The target was a sporulation protein from Radiobacillus, or possibly one domain of it, and the binder was a 112-residue nanobody. The site combined a stretch of β-strand surface with a loop, and it was rich in lysine and arginine. All structures and outcomes here were computed, and none was tested by experiment.

Target sequence: MINKVLNMMKVGSAKVDLKLASRELKHGEHLTGVFELKGGWVSTKLKRLECDLVRECPGKKPEFIEPVKTLLTSKTINLGEQQEIAFSYLIPANLEPSSEDVKYCLRTKVVFMDDVKCVDSDEIVVKK

Starting nanobody: EVQLVESGGGLVQAGGSLRLSCVASGISISSDLLAWYRQPPGNERDWVATIWDEITTYADSVKGRFTVSRDNAKNTLYLQMNSLEPEDTATYYCWDEDERIWGQGTLVTVSS

Residues are numbered sequentially along each chain, not by an antibody scheme, and every substitution was in the nanobody. In the starting model, CDR1 and CDR3 met the target's strands around Lys109, Lys117 and Val119. CDR2 reached from the target's Arg107 and Val119 to its Pro62, while the nanobody's framework residues Tyr37 and Trp47 lay against the loop spanning Gly59 to Pro62. This design served as the initial running best.

The first trial was Trp52Arg, in CDR2, where the tryptophan rested against the target's Arg107 and Val119. It was predicted to impair binding severely. The variant could not be placed on the target with confidence, so it offered no contacts to interpret. Arginine probably suited the spot poorly because it removed a broad aromatic face and brought a positive charge up to Arg107.

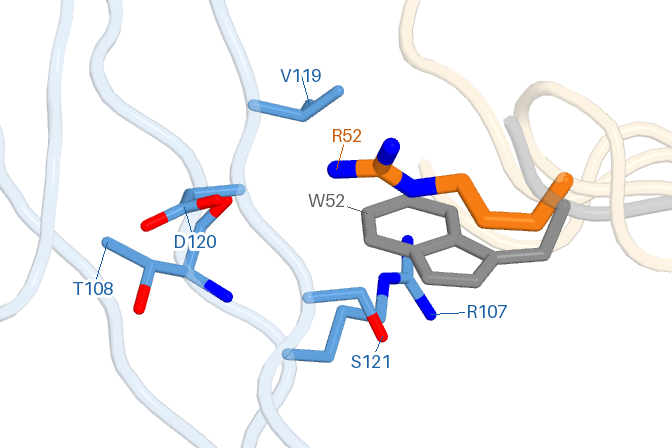
Trp52Arg laid onto the earlier design's pose near the target's Arg107, Val119 and Ser121, with the old side chain in gray, the new one in orange and target residues in blue. Here and below, any dashes link polar atoms that lie close in one sampled model; a bond that most other predictions lack is treated as absent in the text.

Trial 2 made Thr57Glu, at a CDR2 threonine that lay against the target's Pro62. Binding was predicted to suffer, and no reliable pose emerged. A long, charged side chain may be a poor partner for a nonpolar proline ring, even with lysines close by.

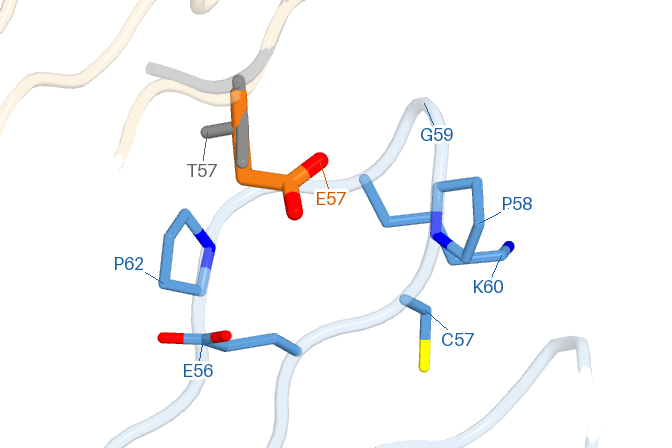
Thr57Glu beside the target's Glu56, Gly59, Lys60 and Pro62.

Trial 3 paired Trp52Tyr with Tyr58Phe, both in CDR2. The tryptophan covered the target's Arg107 and Val119, whereas the tyrosine only grazed its Gly59 and Lys60. Together they were predicted to impair binding. The pose was again uncertain. The smaller ring at 52 was the likelier cause, given the tryptophan's closer involvement, but this trial could not separate the two.

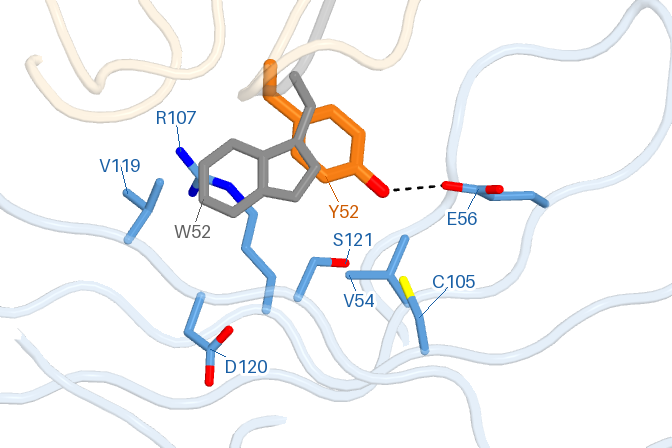
Trp52Tyr with the target's Glu56, Arg107, Val119 and Ser121.

In trial 4, Ser28Asn in CDR1 came with Asp98Glu in CDR3. The serine had little contact with the target's Lys117, while the aspartate lay against its Lys109 and formed a salt bridge with it. The prediction was for weaker binding. With no trustworthy pose, neither substitution could be singled out, although the extra methylene of glutamate might have disturbed the geometry of the bridge.

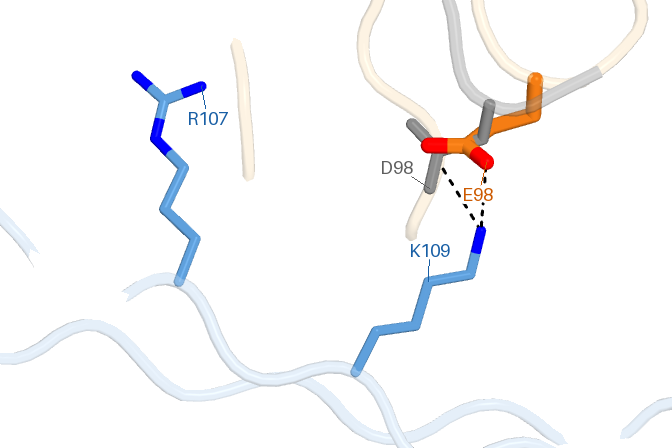
Asp98Glu next to the target's Arg107 and Lys109.

Trial 5 was Tyr58Arg, replacing the CDR2 tyrosine that brushed the target's Gly59 and Lys60. Predicted binding stayed about the same, and the running best was unchanged. Arginine made equally faint contact with those residues, suggesting that this side chain was too peripheral for its charge to matter much.

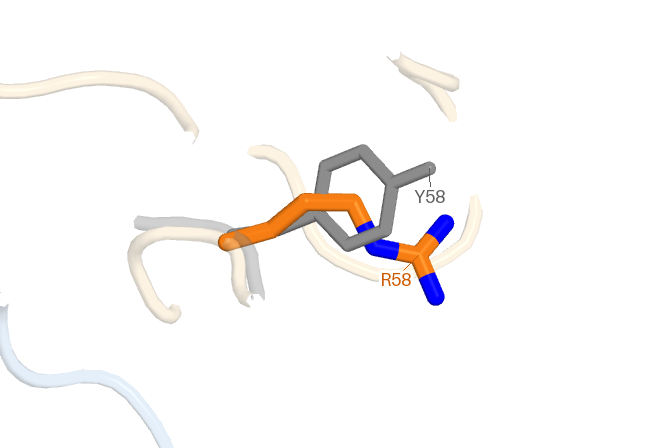
Tyr58Arg, with no target residue close enough to be drawn.

Trial 6 combined Ser28Glu and Ser31Ala in CDR1. Ser28 was at the fringe of the target's Lys117, and Ser31 donated or accepted a hydrogen bond at that lysine's backbone while resting against both Lys117 and Val119. The pair was predicted to improve binding, and both were carried into the new running best. Glu28 still only skimmed Lys117. Ala31 stayed against the lysine but lost the hydrogen bond and the Val119 contact. Extra negative charge near a basic surface might have helped, but the contacts did not explain the gain, and neither substitution could claim it alone.

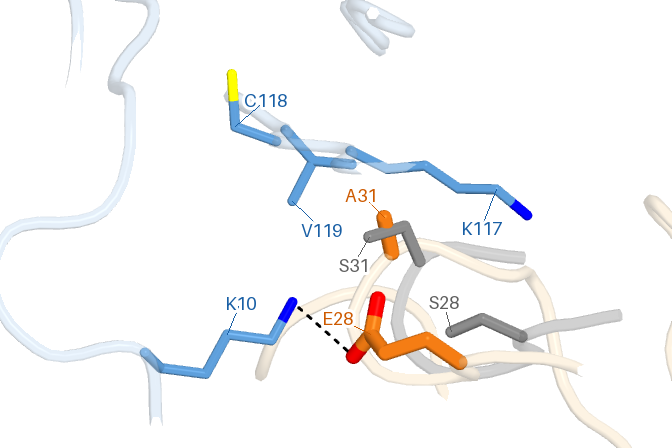
Ser31Ala and Ser28Glu near the target's Lys10, Lys117 and Val119.

Thr57Ser, in trial 7, took a methyl group from the CDR2 residue lying on the target's Pro62. This was predicted to improve binding and joined the running best. Serine kept the proline contact. Taken with the glutamate result, this suggested that a small, uncharged side chain let CDR2 settle more comfortably against the loop.

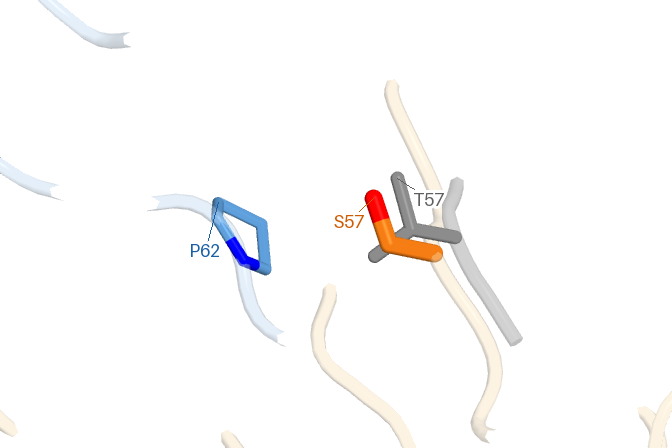
Thr57Ser against the target's Pro62.

Trial 8 brought together Trp52Phe and Asp98Glu. In the running best, Trp52 now spread over the target's Arg107, Thr108, Val119, Asp120 and Ser121. Asp98 bridged to Lys109 but also sat near the target's like-charged Glu50. The combination was predicted to impair binding. Glu98 kept the salt bridge and was no longer close to Glu50, while Phe52 reached only Arg107 and Val119. The shrunken aromatic footprint was a plausible cause, though a cost from Glu98 could not be excluded.

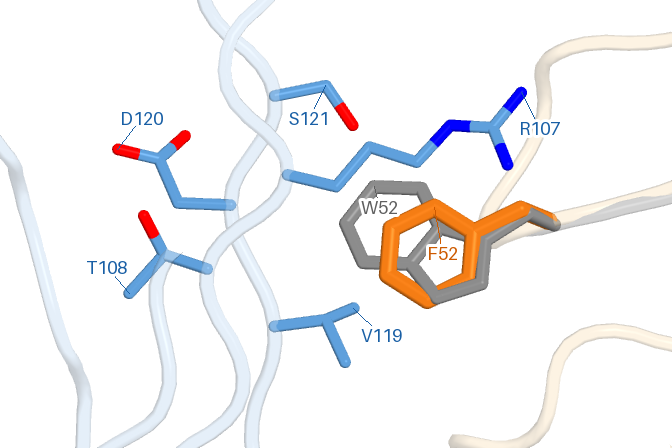
Trp52Phe over the target's Arg107, Thr108, Val119, Asp120 and Ser121.

Trial 9 introduced Ala31Tyr in CDR1 and Asp98Trp in CDR3. The alanine touched the target's Lys117, and the aspartate paired with its Lys109, near Glu50. Binding was expected to weaken. Tyr31 lay against Val119 instead, and Trp98 leaned on Lys109 and Lys117. The salt bridge from position 98 was gone, as was another between the nanobody's Asp32 and Lys109. Nonpolar contact probably failed to make up for these charge pairs, but the two substitutions' shares were unknown.

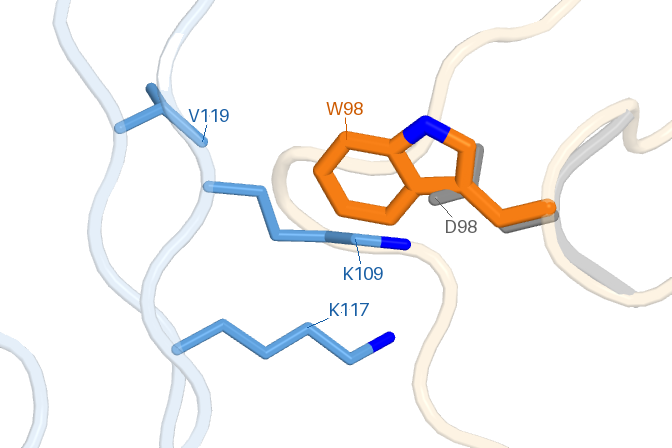
Asp98Trp among the target's Lys109, Lys117 and Val119.

In trial 10, Asp53Leu replaced a CDR2 aspartate that sat against the target's Val119. It was predicted to impair binding. Leucine touched both Val119 and Ser121, and the nanobody's Glu99 gained a salt bridge to Lys117. However, Asp32 lost its bridge to Lys109, and Trp52 drew away from Thr108 and Asp120. A leucine next to a valine looked reasonable locally, but it seemed to shift the surrounding interface at a net cost.

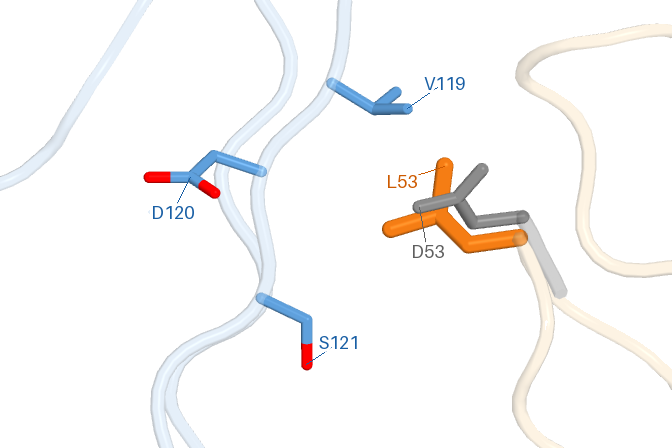
Asp53Leu beside the target's Val119, Asp120 and Ser121.

Trial 11 was Thr50Pro, at the start of CDR2, where threonine contacted the target's Pro62. A large loss of binding was predicted, and the variant had no dependable pose. Proline lacks a backbone amide hydrogen and fits poorly within a β-strand, so it may have distorted the strand supporting Trp52.

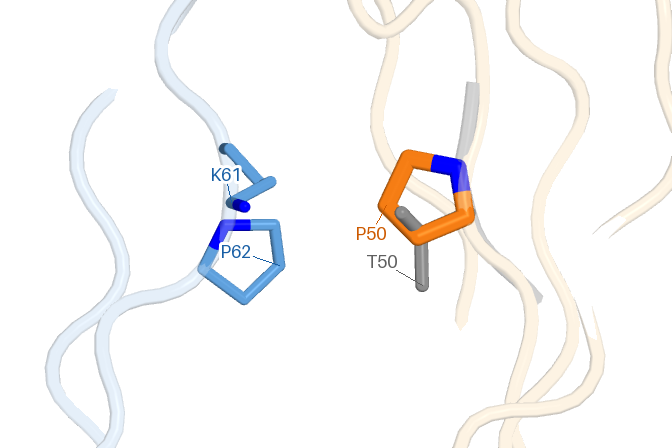
Thr50Pro laid onto the earlier design's pose, near the target's Lys61 and Pro62.

Trial 12 made Thr50Leu at the same threonine facing the target's Pro62. This too was predicted to impair binding greatly. Leucine retained the proline contact and added Lys61, so a lack of contact was not the evident problem. Its bulk may have crowded the loop, or threonine's β-branched shape and hydroxyl may have mattered to the nanobody's own strand.

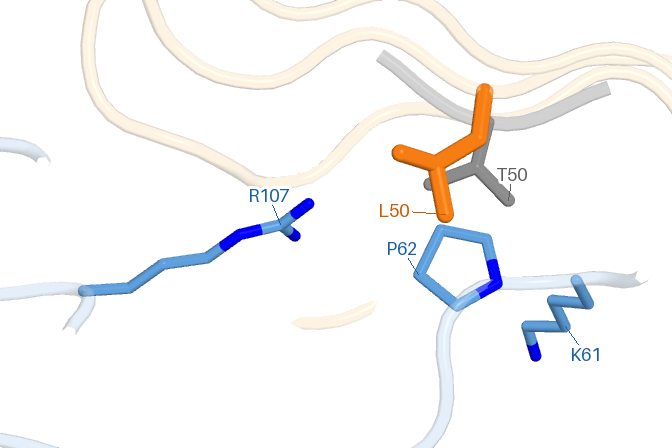
Thr50Leu with the target's Lys61, Pro62 and Arg107.

Trial 13 was Glu28Tyr in CDR1, where the glutamate by now made a backbone hydrogen bond to the target's Lys117. Binding was predicted to be essentially unchanged, so Glu28 stayed. Tyrosine made only glancing contact with the lysine. Neither the charge at 28 nor that hydrogen bond appeared essential, which weakened the electrostatic explanation for trial 6.

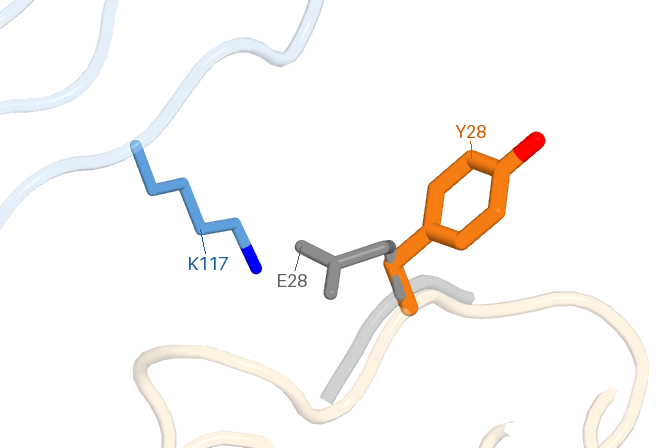
Glu28Tyr near the target's Lys117.

In trial 14, Leu33Asp changed a CDR1 leucine that scarcely reached the target's Arg107. The substitution was predicted to improve binding and became part of the running best. Asp33 formed a salt bridge with Arg107, and the nanobody's Glu97 gained one with Lys61, while Trp47 lost contact with Pro62 and Trp52 with Thr108. A short, polar side chain probably suited the arginine's surroundings better than leucine did, though this trial could not distinguish charge from size and polarity.

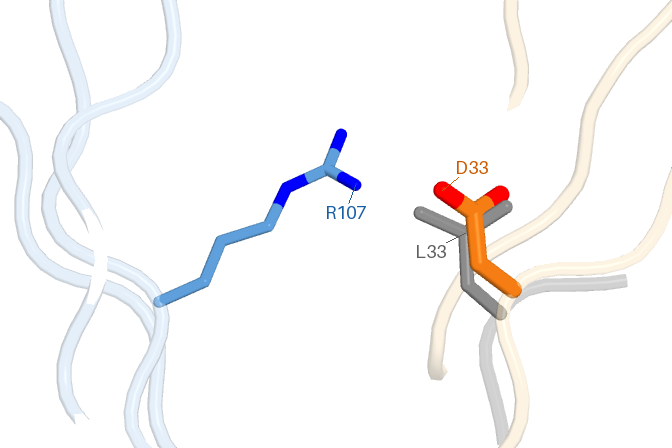
Leu33Asp beside the target's Arg107.

Trial 15 was Trp52Glu, at the CDR2 tryptophan now covering the target's Arg107, Val119 and Ser121. Predicted binding fell sharply, and the model found no convincing placement. Both charges had now fared very badly here, which pointed to loss of the large aromatic surface as the common cause, even with an arginine available for an acid to pair with.

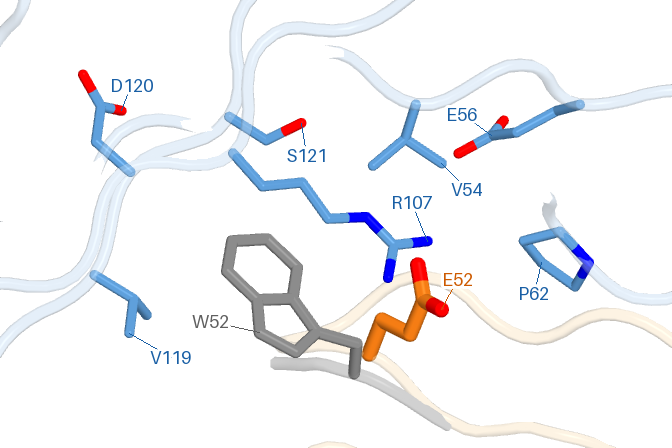
Trp52Glu laid onto the earlier design's pose, near the target's Glu56, Arg107, Val119 and Ser121.

Trial 16 made Tyr58Leu, at the CDR2 residue on the margin of the target's Gly59 and Lys60. It made no appreciable difference to predicted binding and was not kept. Leucine just reached Gly59, and the nanobody's Glu97 lost its bridge to Lys61. Position 58 again looked permissive, and that bridge looked dispensable.

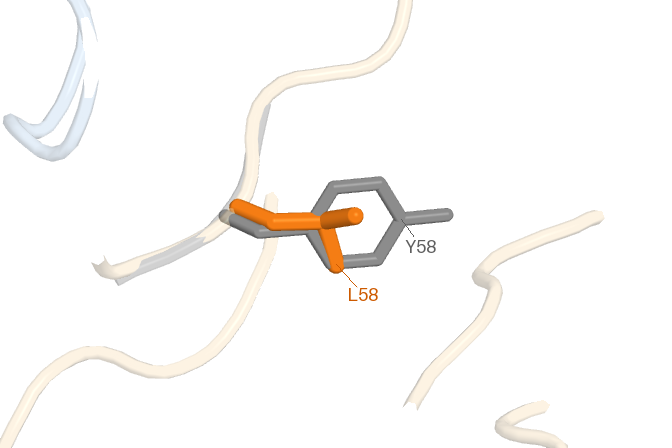
Tyr58Leu, with no target residue near enough to appear.

Trial 17 made Trp52Tyr on its own, replacing the indole that lay across the target's Arg107, Val119 and Ser121. It was predicted to impair binding. Tyrosine kept Arg107 and Val119 and hydrogen-bonded to the backbone of Thr108, but no longer reached Ser121. Elsewhere, the nanobody's Trp47 regained Pro62, while Ala31 lost contact with Lys109 and Glu97 lost its bridge to Lys61. A single ring apparently preserved some of tryptophan's role, but the new hydrogen bond did not compensate for the rest.

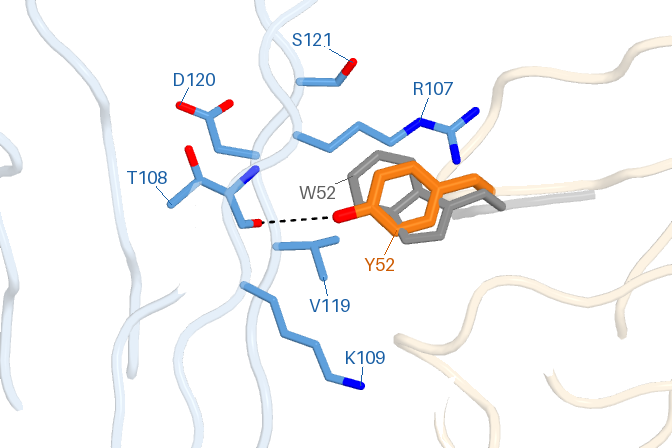
Trp52Tyr with the target's Arg107, Thr108, Val119 and Ser121.

Trial 18 was Thr50Met, at the CDR2 threonine against the target's Pro62. Weaker binding was predicted. Methionine kept that contact, and the nanobody's Trp47 and Asp60 gained contacts with Pro62 and Gly59, respectively. CDR1 meanwhile lost the Glu28 hydrogen bond to Lys117, along with Ala31's contact and Asp32's salt bridge to Lys109. The longer side chain may have tilted the nanobody toward the loop and away from the strands, consistent with leucine also fitting poorly.

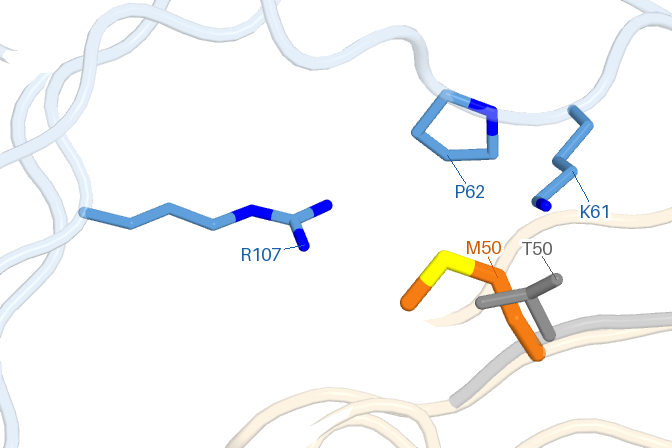
Thr50Met near the target's Lys61, Pro62 and Arg107.

Trial 19 made Asp33Asn, neutralizing the CDR1 aspartate that bridged to the target's Arg107. Predicted binding held roughly level, and Asp33 was retained. Asparagine made only marginal contact with the arginine. The earlier gain at this position therefore probably owed more to exchanging leucine for a small, polar residue than to the salt bridge itself.

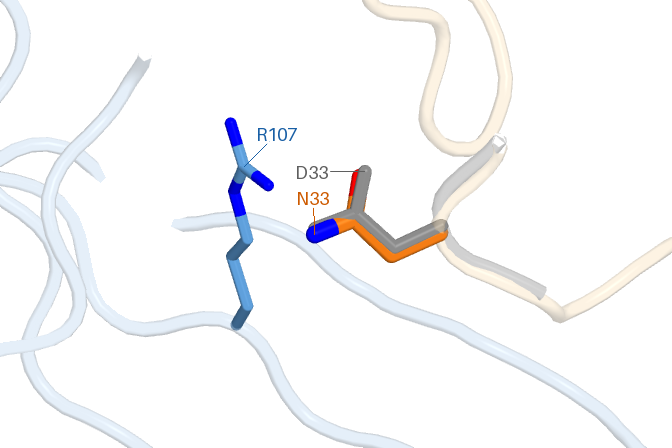
Asp33Asn next to the target's Arg107.

The best design overall was the one from trial 14, carrying Ser28Glu, Ser31Ala, Leu33Asp and Thr57Ser. It was predicted to bind far better than the starting nanobody, although its modelled interface was only moderately confident.

Final nanobody: EVQLVESGGGLVQAGGSLRLSCVASGIEISADDLAWYRQPPGNERDWVATIWDEITSYADSVKGRFTVSRDNAKNTLYLQMNSLEPEDTATYYCWDEDERIWGQGTLVTVSS

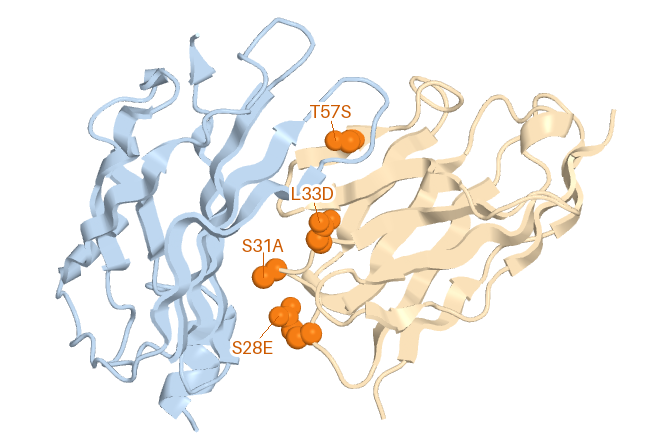
The whole final complex, with the target in pale blue, the nanobody in pale orange and the side chains that differ from the start as orange spheres.

The predictions favored a binder with tryptophan at 52, spread across the target's Arg107, Val119 and Ser121, and aspartate rather than leucine at 53 beside Val119. Against the target's Pro62 they favored small hydroxyl-bearing side chains, threonine at 50 and serine at 57. The framework's Tyr37 and Trp47 also lay on that loop but were never varied. Facing Arg107, position 33 did best with a short polar residue, either aspartate or asparagine. The binder's Asp32 and Asp98 paired with the target's Lys109, with Ala31 tucked against Lys109 and Lys117, though none of these was changed in isolation. Positions 28 and 58 tolerated quite different side chains.

The substitutions to avoid, by these predictions, were a charged residue or smaller ring at 52, proline or a larger hydrophobic residue at 50, glutamate at 57, and bulky aromatics at 31 and 98 together. Although the site was basic, added negative charge was no general remedy, and the models favored side chains whose size and shape suited each position.